The target was a bacterial ribosomal protein eL8/eL30/eS12/Gadd45 domain-containing protein.

Target sequence: MSNRTRRRLRLRPTLPSTKRSRVKAKRRAETLRLLGLARRAGAVAPGTDAARRSVRRGEARLVLMAGDASGVQLDKIRKELKKRPIPQAILGDRATLGAAIGKAPLAAVAVTDESFATRLLQDLEHEIEVASDVEGQR

Starting nanobody, numbered sequentially along the chain: QVQLQESGGGLVEAGGSLRLSCLGSGLISDFLFIGWFRQAPGKEREFVASIKIRSGSTNYADSVKGRFTISRDNAKNTVYLQMSSLKPEDTAVYYCAGYGPKFGVVWGQGTQVTVSS

Here is the predicted structure of the unmutated complex.
């Protein structure tokens, strides 16, 4: 019994959360990792200006926004998204979104590749919105 | 390659009802979602309603909640917009549009809805 002293790690899985909360957190982490892969493959337009341009050019397949981005930071890209059925979702905050793609904090990122967008959309299915203002913090 | 085609627009009195249809040339199950947008004269195009094809989950603009219902019929390869309690402010060209990751955005041609007072 004493040879199994790793029990402290196993004995402290008591951070309580609902099953739904834990599944959501795990899925978010996996989605952020996939976004990092997309960046390394050249399949993202990072930042609000680049994402907005990719939407206007018809290149964007998915737009991801930080949950703590202000309306001012997102106004120009939201203006473009209101007119188009391009899927959009909140993913993390500015710090986590930037870190996922090796950058400083970012308010928005566009995914421009079909294969990566397909995989990301599968991970985000409950959070996908179209042509509406995606609620961040106010 | 994939196309969407609207039908069912027309003239209706305020308080009346219309049902719009959106027929896909390919299977609507290939879309992640299909929805309706509308554009009134002199205004920007705006979102009305959407349905996620796999789950059936719906979303509505605040201006139409409780009056409009979006639905799908996979057997008929069609998405519907049931409009009830119509107001003159609902007058617009209504567009069906959808998204699939393999083909991107698809728009229909639009159908006119006119609500007289």
């Amino acid at each position: 019994m004493s040879n199994r002293t790793r029990r402290r790690l196993r004995l402290r899985p008591t951070l309580p959360s609902t099953k739904r909360s834990r599944v959501k957190a795990k899925r978010r982490a996996e989605t952020l990792r996939l976004l990092g892969l997309a960046r390394r493959a050249g399949a993202v337009a990072p930042g609000t200006d680049a994402a907005r341009r990719s939407v206007r050019r018809g290149e964007a397949r998915l737009v991801l926004m930080a949950g703590d981005a202000s309306g001012v930071q997102l106004d120009k890209i939201r203006k473009e998204l209101k007119k188009r059925p391009i899927p959009q979702a909140i993913l993390g905050d500015r710090a986590t979104l930037g870190a996922a793609i090796g950058k400083a904090p970012l308010a928005a990122v566009a995914v421009t590749d079909e294969s990566f967008a397909t995989r990301l959309l599968q991970d985000l299915e409950h959070e996908i919105e179209v042509a509406s203002d995606v609620e961040g913090q106010r | 390659q994939v196309q969407l085609q609207e039908s069912g627009g027309g003239l209706v009195e305020a308080g009346g009802s219309l049902r719009l249809s959106c027929l896909g040339s390919g299977l609507i199950s290939d879309f992640l979602f299909i929805g309706w947008f509308r554009q009134a004269p002199g205004k920007e195009r705006e979102f009305v309603a959407s349905i996620k094809i796999r789950s059936g989950s719906t979303n509505y603009a605040d201006s139409v909640k409780g009056r409009f219902t979006i639905s799908r019929d996979n057997a008929k390869n069609t998405v519907y917009l049931q409009m009830s309690s119509l107001k003159p402010e609902d007058t617009a060209v209504y567009y069906c549009a959808g998204y699939g990751p393999k083909f991107g955005v698809v728009w229909g041609q639009g159908t006119q809805v006119t609500v007289s007072s």

All structures and outcomes described here were computed, and none was measured.

The first candidate combined F33->Y in CDR1 with R54->P in CDR2. F33 lay against the target's I128 and V130, while R54 formed a salt bridge with its E125. The variant was predicted to bind less strongly than the running best, at this point the starting design. It gave no reliable pose. Proline cannot keep a salt bridge, which may have mattered, but the effects of the two mutations could not be separated.

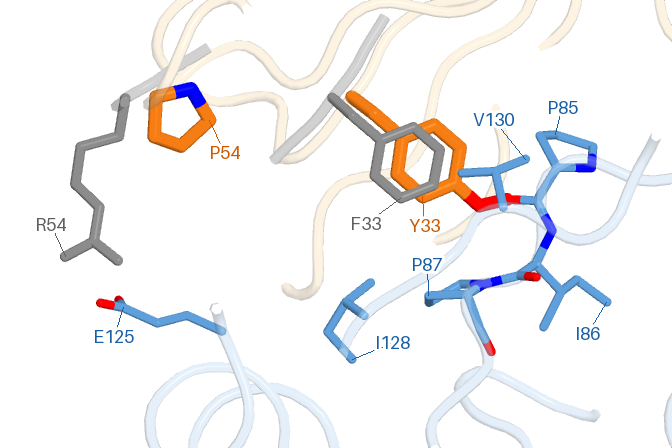
F33->Y and R54->P near target P85, P87, E125, I128 and V130, with old side chains in gray, new ones in orange and target residues in blue. Here and below, any dashes link polar atoms that lie close in one sampled model; the discussion ignores those that don't recur across predictions.

Y99->G removed a CDR3 side chain that hydrogen-bonded to the backbone of target R61 and rested on target R61, P87 and L121. With this mutation, the complex was expected to form far less readily. The binder could no longer be placed with confidence, probably because glycine offered nothing to replace either the ring's broad surface or the hydroxyl.

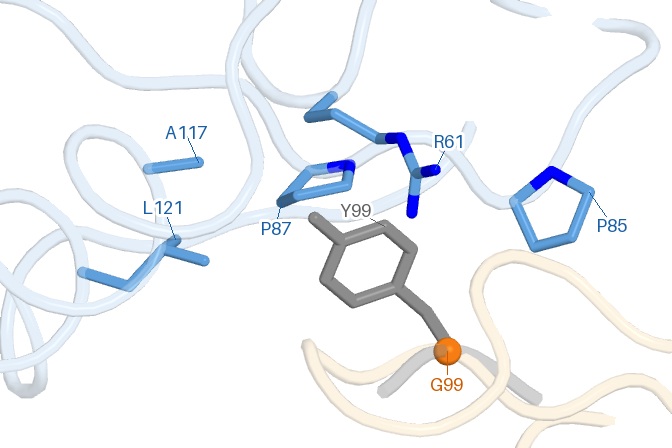
Y99->G, overlaid on the earlier pose, with target R61, P87 and L121.

Further along CDR3, P101->Q replaced a proline that touched target T118 and made a hydrogen bond from its backbone to target R61. Against the running best, this candidate lost heavily on predicted affinity. No dependable pose emerged. A flexible, polar glutamine may have given up the ring's packing and restraint without making a useful contact in return.

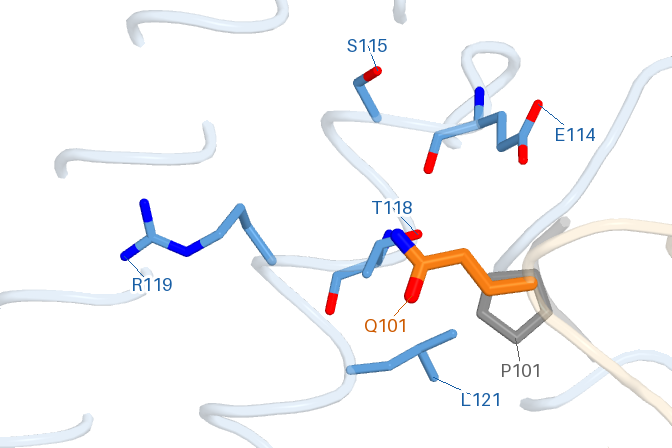
P101->Q, overlaid on the earlier pose, with target E114, T118 and L121.

N59->Y put an aromatic ring at a CDR2 position that only grazed the target's E129 and S132. The prediction classed it as strongly affinity-reducing. The binding geometry was uncertain, and such light original contacts did not explain the loss, although tyrosine may have been too bulky beside this target loop.

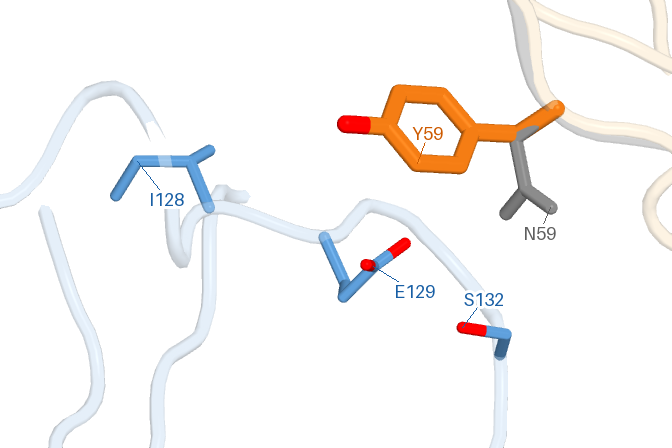
N59->Y, overlaid on the earlier pose, with target I128, E129 and S132.

D30->S removed a negative charge from CDR1, at a residue with no consistent contact with the target. It seemed from the prediction that this variant bound more strongly, and it became the running best. Serine made no lasting contact either, so direct interactions did not account for the gain. An effect on loop shape or overall charge was possible.

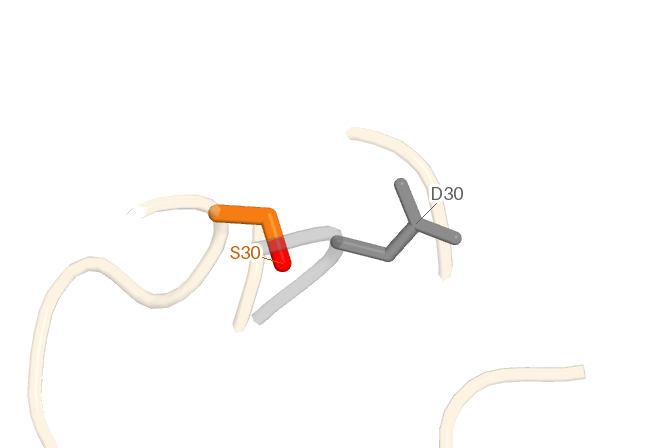
D30->S, with no target residue near enough to be drawn.

The next candidate paired F33->H with N59->S. In the running best, F33 now lay among the target's P85, P87, I128 and V130, and N59 brushed its V130 and S132. The modelled complex was expected to form much less readily, and its arrangement was unresolved. A more polar histidine would plausibly suit that nonpolar patch poorly, though the serine could also have contributed.

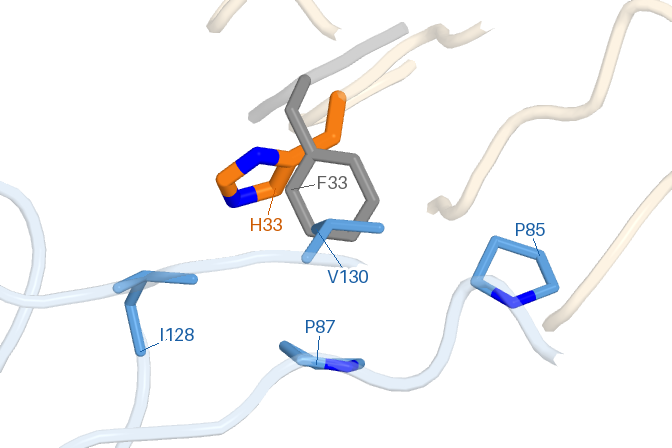
F33->H with target P85, P87, I128 and V130.

V105->P changed a residue near the end of CDR3 that leaned on target P85. This variant won on predicted affinity by a wide margin and was carried forward together with S30. The proline sat against target R61 and I86. Elsewhere, the binder's F37 picked up target K82, and its Y99 recovered the packing and backbone hydrogen bond with target R61 seen in the starting design. Proline restricts the backbone, so it may have held CDR3 in a shape that also seated its neighbours better.

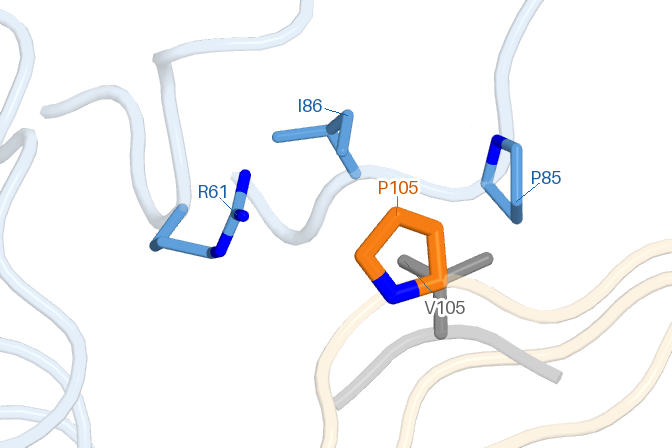
V105->P with target R61, P85 and I86.

K102->R exchanged one positive side chain for another in CDR3, where the lysine had only a glancing contact with target E114. The mutation was computed to be roughly affinity-neutral and was not kept. Arginine skimmed target E114 and T118, while the binder's W107 lost its packing on target R84 and its R45 was no longer near that like charge. Neither lysine nor arginine engaged the target much, which probably explained the tie.

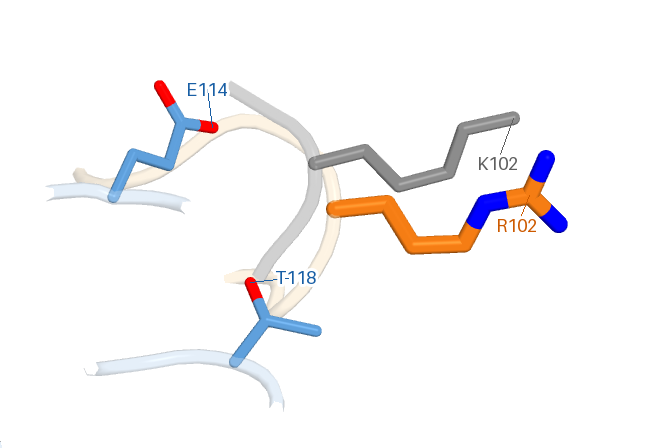
K102->R with target E114 and T118.

In CDR2, S50->E replaced a small serine that just reached target V130. The variant appeared, by prediction, to bind far less strongly than the running best. There was no trustworthy pose to inspect, but a longer, charged side chain next to valine would probably have been crowded and deprived of water.

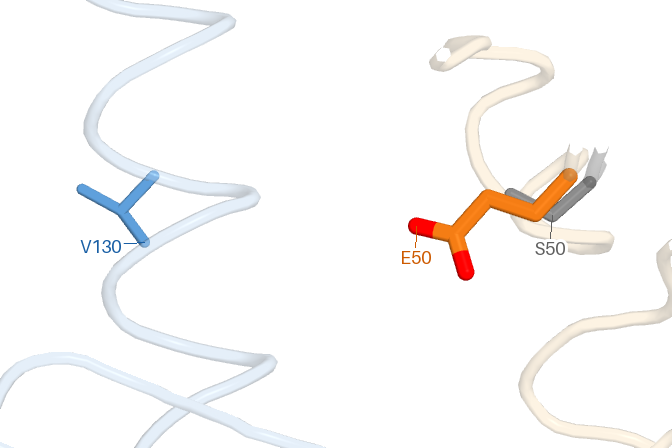
S50->E with target V130.

G104->H added a side chain to a CDR3 glycine in marginal contact with target E114. With histidine there, the complex was predicted to form far less readily. H104 lay against target R61, but the binder's P105 lost its own contact with that arginine, and its F103 lost a backbone hydrogen bond to target E114. The new contact seemed to come at the expense of a better loop arrangement.

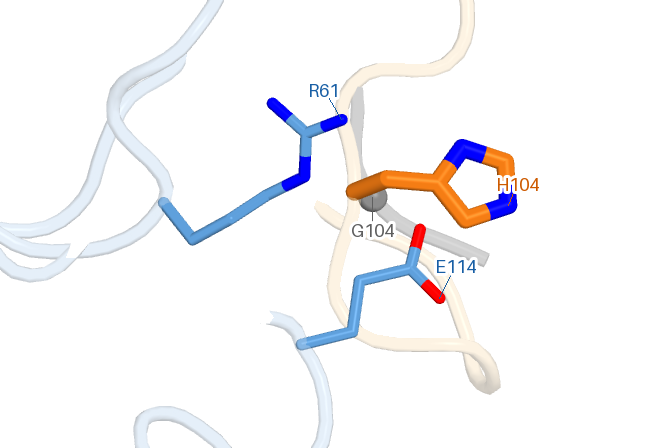
G104->H with target R61 and E114.

F33->I and K52->S were tried together. F33 covered target P85, P87 and V130, while K52 in CDR2 hydrogen-bonded to the backbone of target I128 and formed a salt bridge with target E129. The pair fell far behind the running best on computed affinity and had no well-defined pose. Isoleucine lacks the flat aromatic face, and serine lacks lysine's reach and charge, so either could have been responsible.

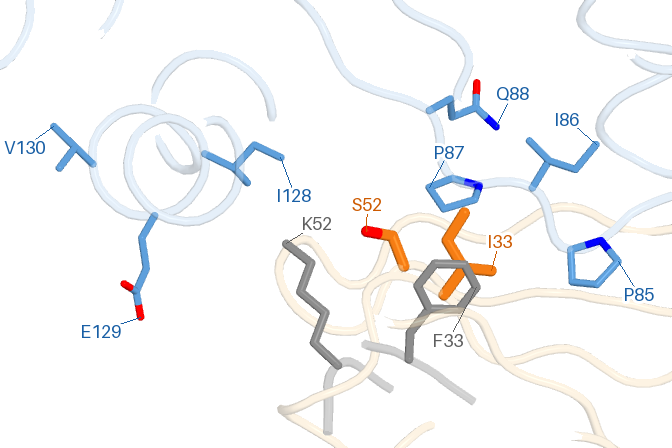
F33->I and K52->S with target P85, P87, I128, E129 and V130.

Another candidate joined R54->K with P101->Y. R54 was paired with target E125, and the backbone of P101 now hydrogen-bonded to target T118. The combination was predicted to be affinity-enhancing and became the running best. K54 kept the salt bridge, and Y101 both packed against and hydrogen-bonded to the same glutamate, although the binder's F103 lost its backbone bond to target E114. Proline was evidently not essential at 101, and tyrosine may have supplied a contact that glutamine could not. Neither mutation was tested alone, however, so the gain belonged to the pair.

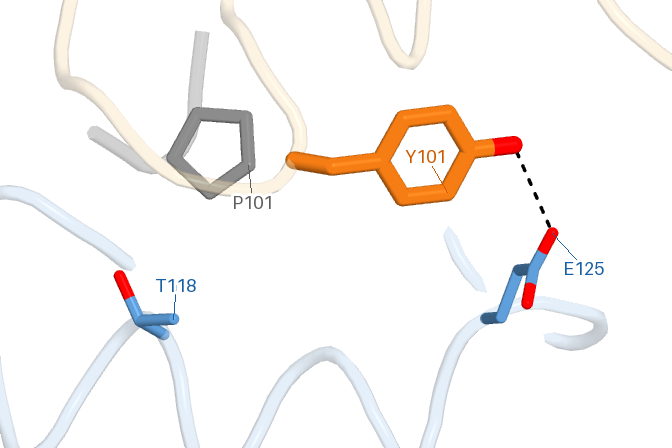
P101->Y with target T118 and E125.

F33->D put a carboxylate in place of the ring that rested on target P85, P87 and V130. The prediction suggested that this variant bound much more weakly than the running best. It yielded no convincing pose. Aspartate probably both left a gap and brought charge onto a surface with nothing to balance it.

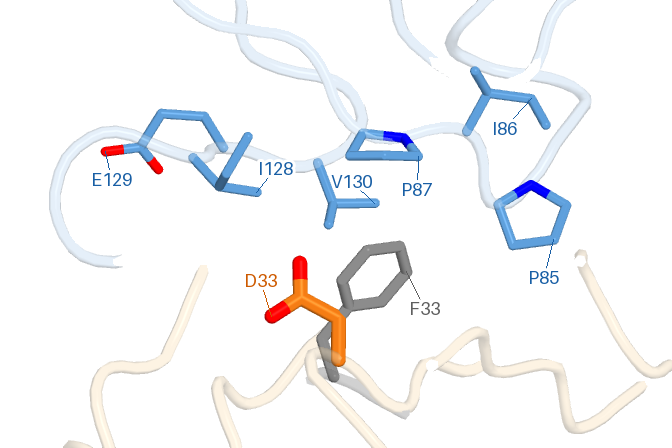
F33->D, overlaid on the earlier pose, with target P85, P87, I128 and V130.

F33->Y was then made on its own, adding only a hydroxyl to the ring on target P85, P87 and V130. The complex was expected to form far less readily. Tyrosine kept those contacts, reached target I128 and hydrogen-bonded to the backbone of target P85. However, the binder's F47 came off target K82, its N59 lost a hydrogen bond to the backbone of target V130, and its R45 no longer sat near target R84. Accommodating the hydroxyl may have shifted the binder enough to cost more than the new bond was worth.

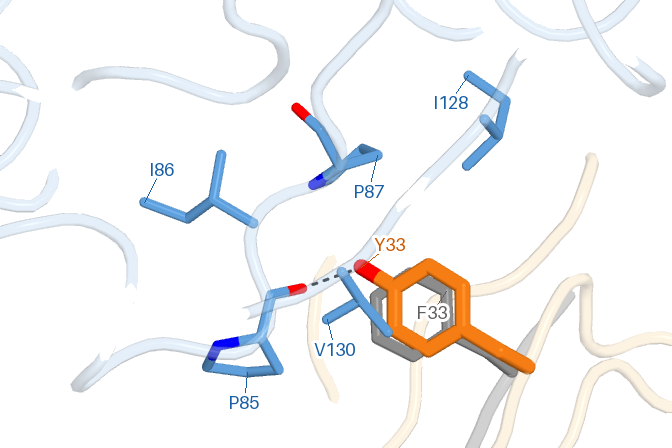
F33->Y with target P85, P87, I128 and V130.

G104->N altered the CDR3 glycine, whose backbone by now hydrogen-bonded to target E114. Against the running best, it lost by a large margin on predicted affinity, and its contacts could not be established. Taken with the histidine result, this suggested that the loop needed either glycine's backbone freedom or its lack of a side chain.

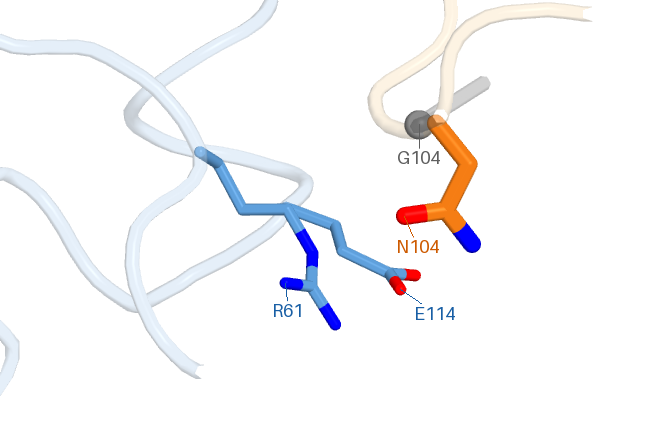
G104->N with target R61 and E114.

K52->D was combined with G98->F. K52 engaged the backbone of target I128 and the charge of target E129, while G98 in CDR3 scarcely met target P85. The pair was computed to be strongly affinity-reducing and gave no settled pose. Aspartate would likely have repelled target E129, and phenylalanine may not have fitted at 98, but their separate effects were unknown.

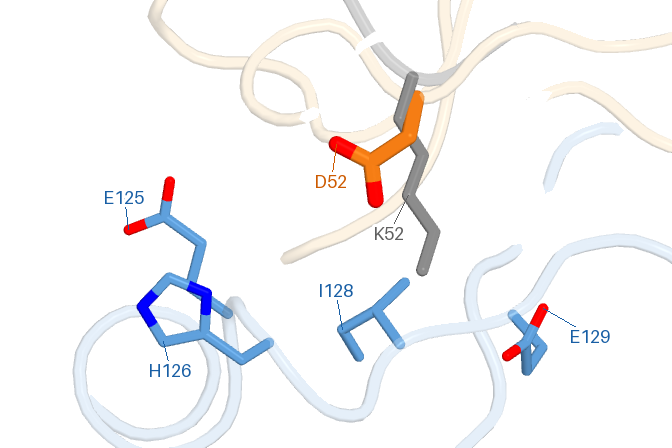
K52->D, overlaid on the earlier pose, with target E125, I128 and E129.

The best design overall carried D30->S, R54->K, P101->Y and V105->P. It had a confidently modelled interface and was predicted to bind far more strongly than the starting nanobody.

Final sequence: QVQLQESGGGLVEAGGSLRLSCLGSGLISSFLFIGWFRQAPGKEREFVASIKIKSGSTNYADSVKGRFTISRDNAKNTVYLQMSSLKPEDTAVYYCAGYGYKFGPVWGQGTQVTVSS

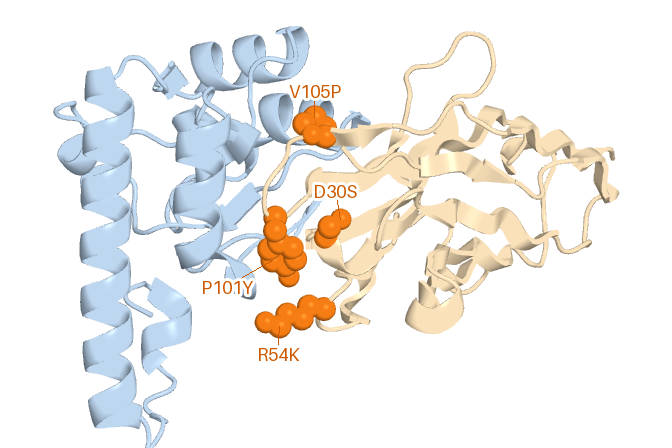
The whole final complex, with the target in pale blue, the binder in pale orange and the side chains changed from the start as orange spheres.

The predictions favored a binder that covered the target's P85 to P87 loop and nearby V130 with ring-shaped, largely nonpolar side chains. That meant phenylalanine at binder position 33, tyrosine at 99 to reach the backbone of target R61, and proline at 105 against target R61 and I86. The binder's framework residues F37, F47 and W107 extended this surface over target K82 to P85, though they were never varied. Along the target's acidic stretch, the preferred design had long positive side chains, with K52 facing target E129 and K54 facing target E125, which the binder's Y101 also engaged.

The predictions also favored small residues at several binder positions: glycine at 104, serine at 50, and serine over aspartate at 30. Position 102 accepted either lysine or arginine. They argued against stripping the ring from 99, putting glutamine at 101, adding bulk at 59 or 104, and placing negative charge at 33 or 50. At 33, even one added hydroxyl was disfavored, and there, as at 104, a new local contact was a poor trade when established contacts were lost elsewhere.